# Fitting an antibody to the loops and strands of HslJ

This site on heat shock protein HslJ posed a mixed chemical problem. Exposed loop backbone and a charged arginine lay among greasy methionine and phenylalanine side chains, so a binder had to cover nonpolar surface without stranding polar groups away from water.

The target sequence was: MTRIILAFALALITLSACKKDETVAGYDGEKLWILTEIDGVEFAARATLLFGEDNKVTGQAPCNSFFTKQTKPYPWIGFDPIGSTRMACPEMNKETLFFNTLGKMTLAEVSGDVMILSNDSGRQMVFKAAPTDG

The starting antibody Fv was: VH: EVQLVESGAEVKKPGASVKVSCKASGYYFSYSIFTWVRQAPGQGLEWMGWIDIARRTTNYAQRLQGRVTMTTDTSTSTAYMELRSLRSDDTAVYYCARDGIVFYSTGEYTGGPWGQGTLVTVSS VL: DIQMTQSPSSLSASVGDRVTITCRASQSVDDFLNWYQQKPGKAPKLLISAASNLQSGVPSRFSGSGSGTDFTLTISSLQPDDFATYYCQQLYSNPRTFGQGTKLEIK

Co-folded model of the target and the binder:
């Protein structure tokens, strides 16, 4: 049920996204995106995404900083292999879940301060924009 | 393919300061952790500390707290280590090293390069 | 701080010998363990990451094993180029301590 609603919402967003860059950054992806949920379950650790120039993607996973590149135009999303530092911390299991899930996402929907990544297998990640400040 | 090139050897007197530079090539600088390691003559490797560029944090060996500062300049891809209030037992080769980058899905590990080392001699 | 203890501190061996160097951590470091080779006058060279991952360009006679607290670097058939000092390093927590080193000399 949620997947069907998301698919319709994504279709509507793609009709409105004919203006700039073909990536999430060009549409409305300049914000720092903070992960709140995976598959409807609260993600109780810090994970972020930042979409930059030249299809660059960076962020913080629970234990490590990471980077990748976005390979598909909005509303599709795909990532090159994710490169990261390698440090241990208590949230290593959540970091594995984050990287595993992120690497499988194929669709993106950005609406205001909410970004939803999803795929055909029914996996979903919900991000909220960080507050804008100096 | 990544190279780290350190500044040249230095001779200092006790009480002075030294600042060693480490210029990196390659595109991972802003996502990297740079580690400084020293080696006194005939001795093993001593971890001095690190700087995490992305998180903008540092961590220093406790015995060096208050005397060491690690910084970076991303516009020039250069890491710096400054050691103050030098003593004769600070005579060592000072290495910079970049922490390796692991690629999650392939397990490929690219890096761990070290600079060539900078000899700092502290003598009267 | 996590202490890393290498054994032996030094050893002499002949070309063709199987050489084993051990590294023991004072507490678990999972597989966050690197092995380095250092030749006189040179910077250390990374041989093995994550306890067992052989680095590109390192000869296959080098191997690493272990997890937790006990780790082993093995050279299956010693070559003249392997004369060096070997260090382990834990990367599990700060300070990222090194073992004291193992000097490998050829008989």
């Amino acid at each position: 049920m949620t997947r069907i609603i998301l698919a319709f919402a994504l279709a509507l967003i793609t009709l409105s996204a004919c203006k700039k860059d073909e990536t999430v950054a060009g549409y409305d992806g300049e914000k720092l995106w903070i992960l709140t949920e995976i598959d409807g379950v609260e993600f109780a650790a810090r994970a972020t995404l930042l979409f930059g120039e030249d299809n660059k993607v960076t962020g913080q996973a629970p234990c490590n900083s990471f980077f990748t590149k976005q390979t598909k135009p909005y509303p599709w999303i795909g990532f090159d292999p994710i490169g990261s530092t390698r440090m241990a911390c208590p949230e290593m299991n959540k970091e594995t879940l984050f990287f595993n899930t992120l690497g499988k996402m194929t669709l993106a929907e950005v609406s205001g301060d909410v970004m939803i990544l999803s795929n055909d297998s029914g996996r979903q990640m919900v991000f909220k924009a960080a507050p804008t400040d100096g | 393919e990544v190279q780290l090139v350190e500044s040249g050897a230095e001779v200092k007197k006790p009480g002075a300061s030294v600042k060693v530079s480490c210029k990196a090539s390659g595109y991972y600088f802003s996502y990297s952790i740079f580690t400084w390691v020293r080696q006194a003559p005939g001795q093993g490797l001593e971890w001095m500390g690190w700087i995490d560029i992305a998180r903008r944090t540092t961590n220093y060996a406790q015995r060096l707290q208050g005397r060491v500062t690690m910084t970076t300049d991303t516009s020039t891809s250069t890491a710096y280590m400054e050691l103050r209030s030098l003593r004769s037992d600070d005579t060592a080769v000072y290495y910079c090293a970049r922490d390796g980058i692991v690629f999650y899905s392939t397990g490929e590990y690219t890096g761990g390069p070290w600079g060539q080392g900078t000899l700092v001699t502290v003598s009267s | 701080d996590i202490q890393m203890t290498q054994s032996p501190s030094s050893l002499s061996a002949s070309v063709g010998d199987r050489v084993t160097i051990t590294c023991r951590a004072s507490q678990s470091v999972d597989d966050f363990l690197n092995w380095y080779q250092q030749k006189p006058g040179k910077a250390p060279k990374l041989l093995i990451s994550a306890a067992s991952n052989l680095q590109s360009g390192v000869p296959s006679r080098f191997s690493g094993s272990g997890s937790g607290t006990d780790f082993t670097l093995t050279i299956s058939s010693l070559q003249p180029d392997d004369f060096a000092t070997y260090y382990c390093q834990q990367l599990y927590s700060n300070p990222r301590t090194f073992g004291q080193g193992t000097k490998l000399e050829i008989k």

Binder residues carry H: for the heavy chain or L: for the light chain, target residues have no prefix, and numbering runs sequentially along each chain. All structures and outcomes here were computed, and none was measured in an experiment. Each design was made from the best one so far, the incumbent, and compared with it.

## Along the target loop from P81 to A88

Predicted binding after L:F32L was much weaker. In CDR-L1, the phenylalanine had rested against R86, M87, A88 and M92, whereas with leucine the antibody could not be placed reliably. Leucine is also hydrophobic, so the breadth or flatness of the ring probably mattered.

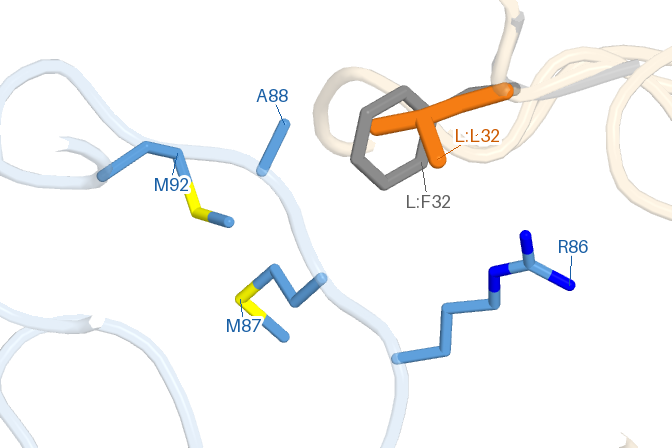
L:F32L beside R86, M87, A88 and M92, with the old side chain gray, the new one orange and target residues blue. These views use one predicted model apiece and draw its polar contacts as dashes; the text goes by what most predictions agree on, which may be fewer bonds.

The variant H:Y104W, in CDR-H3, roughly matched the incumbent in modelled affinity. Tryptophan preserved the backbone hydrogen bond with I82 and the packing against F99, while trading contact with N100 for a hydrogen bond to S84. The exchange appeared to be even, and it was not kept.

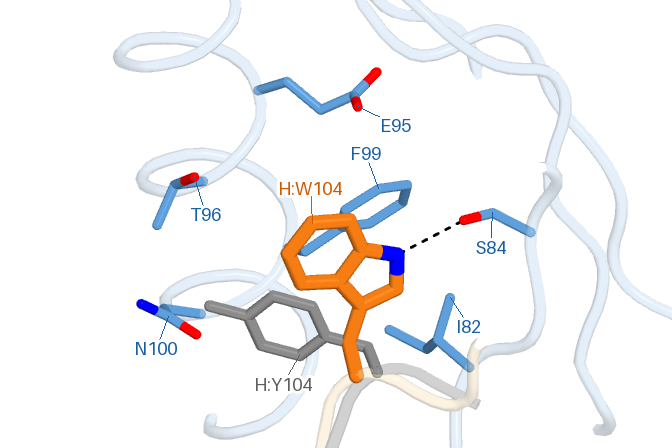
H:Y104W with I82, S84, F99 and N100.

For H:F103H, H:S105I and L:Y92F together, predicted binding moved sharply downward. H:F103 had covered F67, P81 and G83, but the more polar histidine only grazed I82. H:I105 lost the serine's faint contact with P81, and L:F92 in CDR-L3 still met A88. The lost phenylalanine packing was a plausible cause, though it was not tested alone.

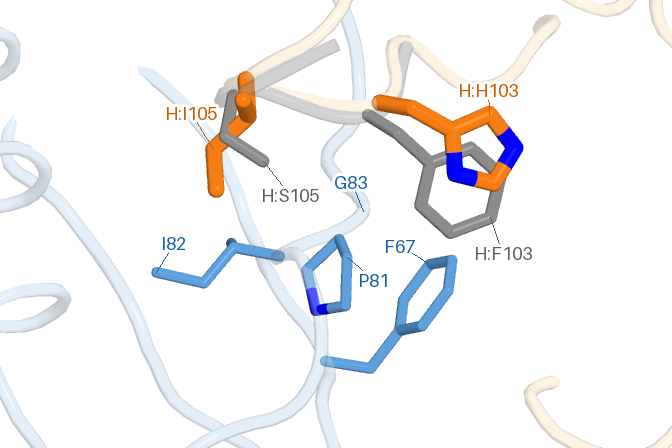
H:F103H and H:S105I with F67, P81, I82 and G83.

## The strands around Q60 and F67

Binding after H:Y28M, H:R55K and L:A50L was computed to be far weaker. In CDR-H2, lysine stayed against Q60 but lacked the arginine's hydrogen bonds to Q60 and the A61 backbone. H:M28 in CDR-H1 still lay on F67, L:L50 in CDR-L2 made firmer contact with R86 than alanine had, and L:R96 gained a hydrogen bond to the R86 backbone. These mixed changes did not single out a culprit.

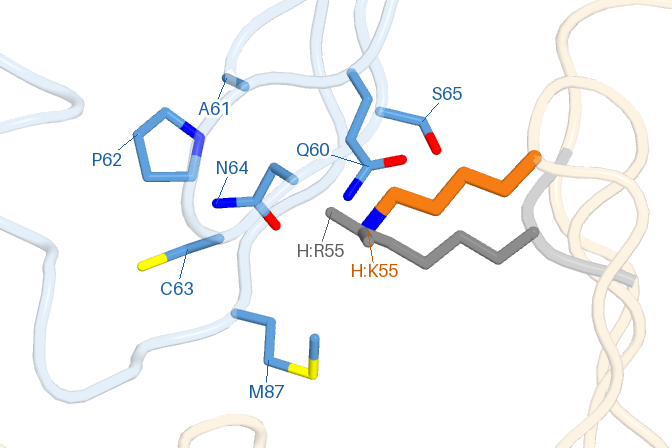
H:R55K beside the stretch from Q60 to S65, and M87.

With H:A54L, H:R55L and L:F32V on the binder, expected affinity fell far below the incumbent's. H:L54 leaned on T58, where alanine had only brushed Q60 and S65. H:L55 kept contact with Q60, but its side chain could form no hydrogen bonds. L:V32 reached only A88, abandoning R86, M87 and M92. That fitted a need for a ring there, although the other replacements may have contributed.

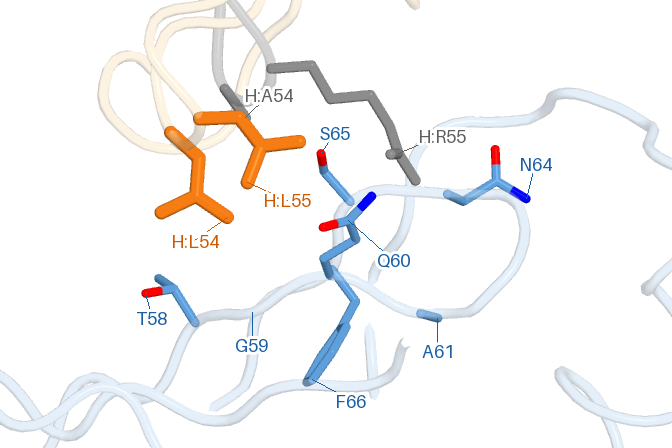
H:R55L and H:A54L with T58, Q60, A61 and S65.

The combination of H:Y28W, H:D52Q and L:D31W sent predicted binding steeply downward. Beforehand, H:Y28 had rested on F67, H:D52 had skimmed S65 and M87, and L:D31 had formed a salt bridge with R86. No dependable complex emerged afterward, so the effects of added bulk and lost negative charge could not be separated.

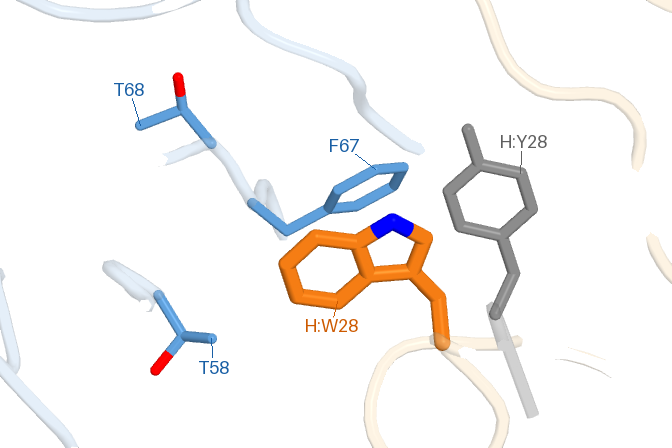
H:Y28W with T58, F67 and T68.

Modelled binding after H:Y31L was stronger. Both tyrosine and leucine at this CDR-H1 position lay against T58 and F67, so the contacts did not explain the gain. The smaller nonpolar side chain may simply have fitted the strand surface more comfortably. This design replaced the starting antibody as the incumbent.

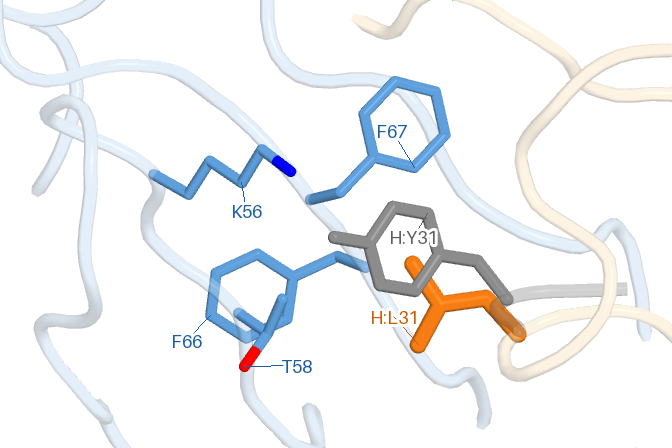
H:Y31L with K56, T58, F66 and F67.

## R86 and the flanks of the site

The variant carrying H:V102T, L:D30T and L:Y92T had much lower predicted affinity than the new incumbent. H:T102 retained valine's backbone hydrogen bond with S84 and its contact with R86. L:T30 lost a marginal contact with M92, and L:T92 scarcely reached A88, which tyrosine had covered. Elsewhere, H:L31 came away from F67 and L:F32 from M92, suggesting a broad loosening that could not be assigned to any one replacement.

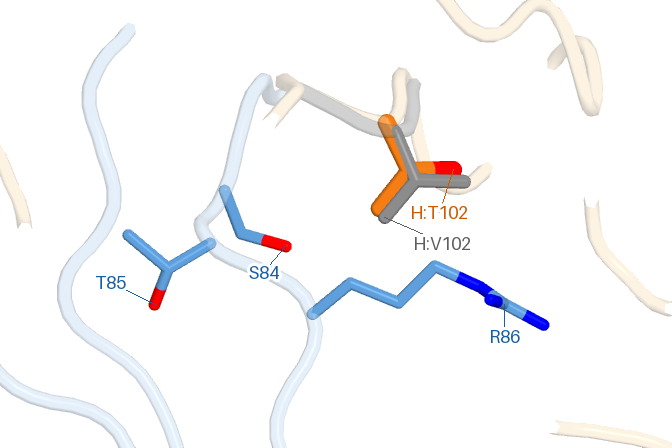
H:V102T with S84, T85 and R86.

For L:F32Y, computed binding showed no clear move in either direction, and the incumbent stayed. Tyrosine held on to R86, M87 and A88 but not M92. Set beside the leucine result, this suggested that the aromatic ring was important, while the reach to M92 was dispensable.

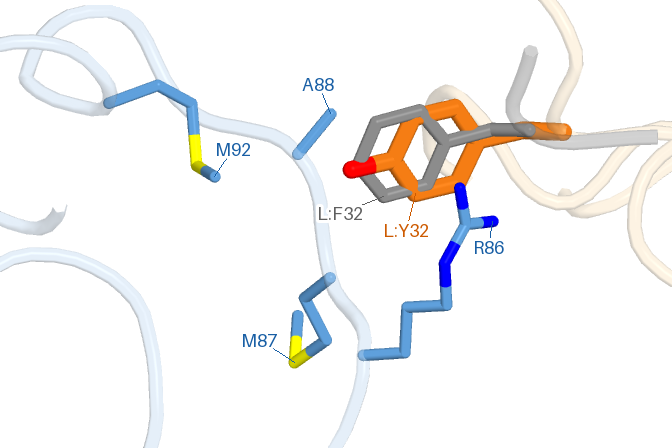
L:F32Y with R86, M87, A88 and M92.

Binding after H:R55K, H:Y104I and L:F32Y was predicted to be stronger, and all three were carried forward. In the incumbent, H:R55 had hydrogen-bonded to the backbones of A61 and C63. Lysine kept the C63 bond and the packing on Q60. H:I104 preserved the backbone bond with I82 and the contact with F99, left N100, and settled against I82 and S84. Nearby, H:V102 gained packing on S84, while L:Y32 again let go of M92.

A closer fit of branched isoleucine to the loop was a reasonable explanation, but no design isolated it. H:R55K had also appeared in a much poorer design, which showed how little a combination reveals about each of its members.

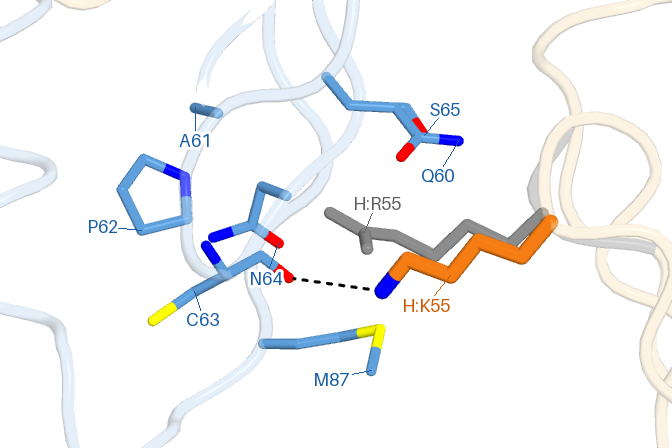
H:R55K with Q60, A61, C63 and N64.

With L:D31H on the binder, modelled affinity dropped far below the incumbent's. Aspartate had paired with the positive charge of R86, whereas histidine found no lasting contact, and neighbouring L:Y32 slipped off M87. Histidine is mostly uncharged at neutral pH, so this lone replacement pointed to the salt bridge as an important anchor.

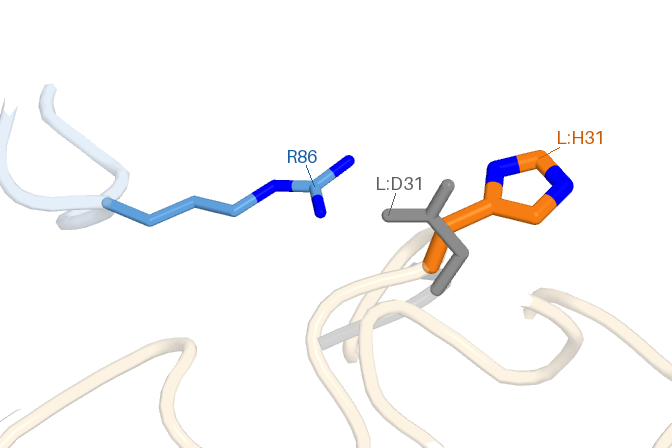
L:D31H with R86.

## CDR-H3 and CDR-H1 near S84 and F67

H:I101T left predicted binding about level and was not adopted. Isoleucine had touched F67, G83 and S84, and threonine kept F67 and G83. Both residues branch at the beta carbon, which may have let the smaller one preserve enough of the fit.

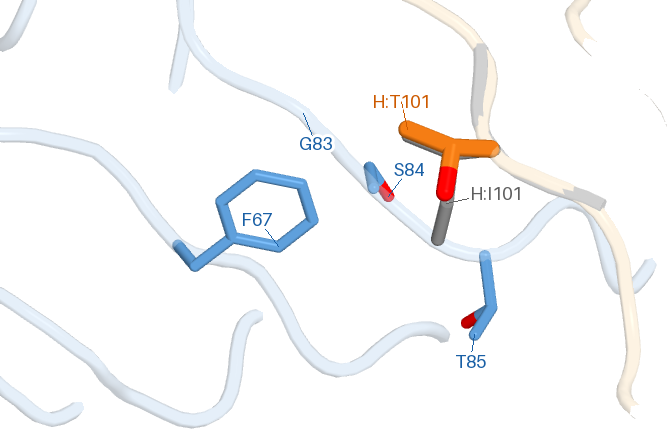
H:I101T with F67, G83, S84 and T85.

Computed binding after H:G100P was stronger, making this design the incumbent. Glycine had only brushed S84 and T85, and proline only brushed S84, so direct contact hardly accounted for it. Elsewhere, H:Y109 gained a hydrogen bond to R86, while L:Y32 lost its packing on M87 and L:Y92 its packing on A88. Proline restricts a backbone that glycine leaves flexible, and it may have steadied CDR-H3 in a suitable shape.

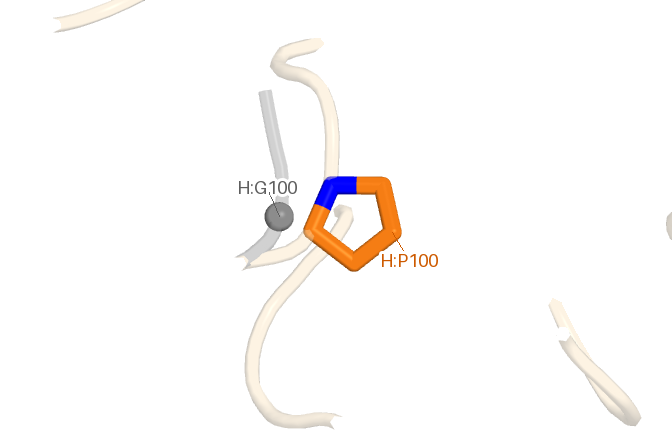
H:G100P, with no target residue near enough to be drawn.

The variant H:I101N had lower expected affinity than the incumbent and was set aside. Asparagine remained against F67 and S84 but lost G83. Because threonine had been tolerated, albeit before the proline was added, polarity alone seemed an incomplete explanation. An amide without beta branching probably suited this surface less well.

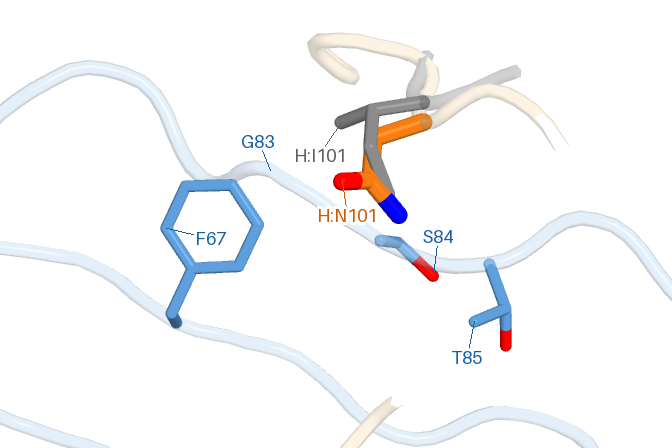
H:I101N with F67, G83, S84 and T85.

For H:L31I, predicted binding moved neither clearly up nor down, and leucine was retained. In this incumbent, leucine lay against T58 and S65, and isoleucine added F67. Packing also appeared between H:F103 and I82, L:Y32 and M87, and L:Y92 and A88. Extra contacts thus did not guarantee a better prediction.

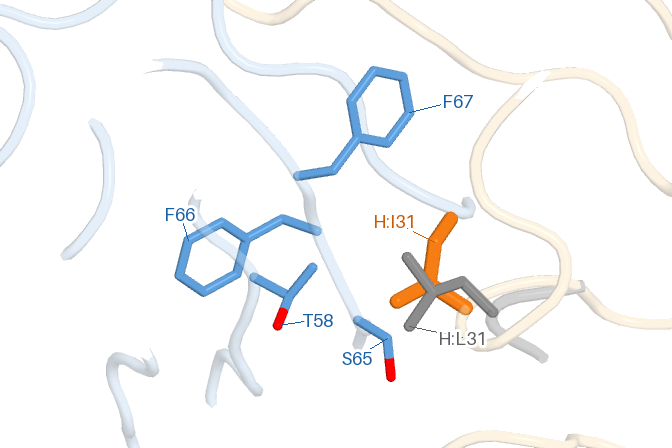
H:L31I with T58, S65, F66 and F67.

## The interface as a whole

The best design carried H:Y31L, H:R55K, H:G100P, H:Y104I and L:F32Y. Its interface was modelled with confidence, and its predicted binding was far stronger than that of the starting antibody.

Its sequence was: VH: EVQLVESGAEVKKPGASVKVSCKASGYYFSLSIFTWVRQAPGQGLEWMGWIDIAKRTTNYAQRLQGRVTMTTDTSTSTAYMELRSLRSDDTAVYYCARDPIVFISTGEYTGGPWGQGTLVTVSS VL: DIQMTQSPSSLSASVGDRVTITCRASQSVDDYLNWYQQKPGKAPKLLISAASNLQSGVPSRFSGSGSGTDFTLTISSLQPDDFATYYCQQLYSNPRTFGQGTKLEIK

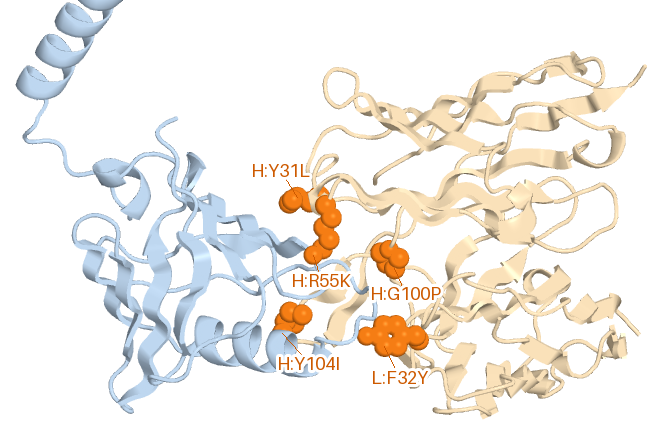
The final complex, with the target pale blue, the binder pale orange and side chains that differ from the start as orange spheres.

The predictions favored a CDR-H3 that paired with the target's loop backbone, H:V102 with S84 and H:I104 with I82. Around those bonds they favored proline at H:100, beta-branched isoleucine or threonine at H:101 and, less certainly, phenylalanine at H:103 over F67, P81 and G83. R86 was best served by a negative charge at L:31 and an aromatic ring at L:32, with H:Y109 adding a hydrogen bond.

On the strands, the predictions preferred leucine at H:31 to tyrosine, and isoleucine did about as well. Lysine at H:55 and isoleucine at H:104 were supported only in combination. H:Y28 on F67, and H:I33 and H:W50 on M87, completed the nonpolar cover, though none was tested alone. The clearest changes to avoid were removing the charge at L:31, exchanging the ring at L:32 for an aliphatic side chain, and placing asparagine at H:101.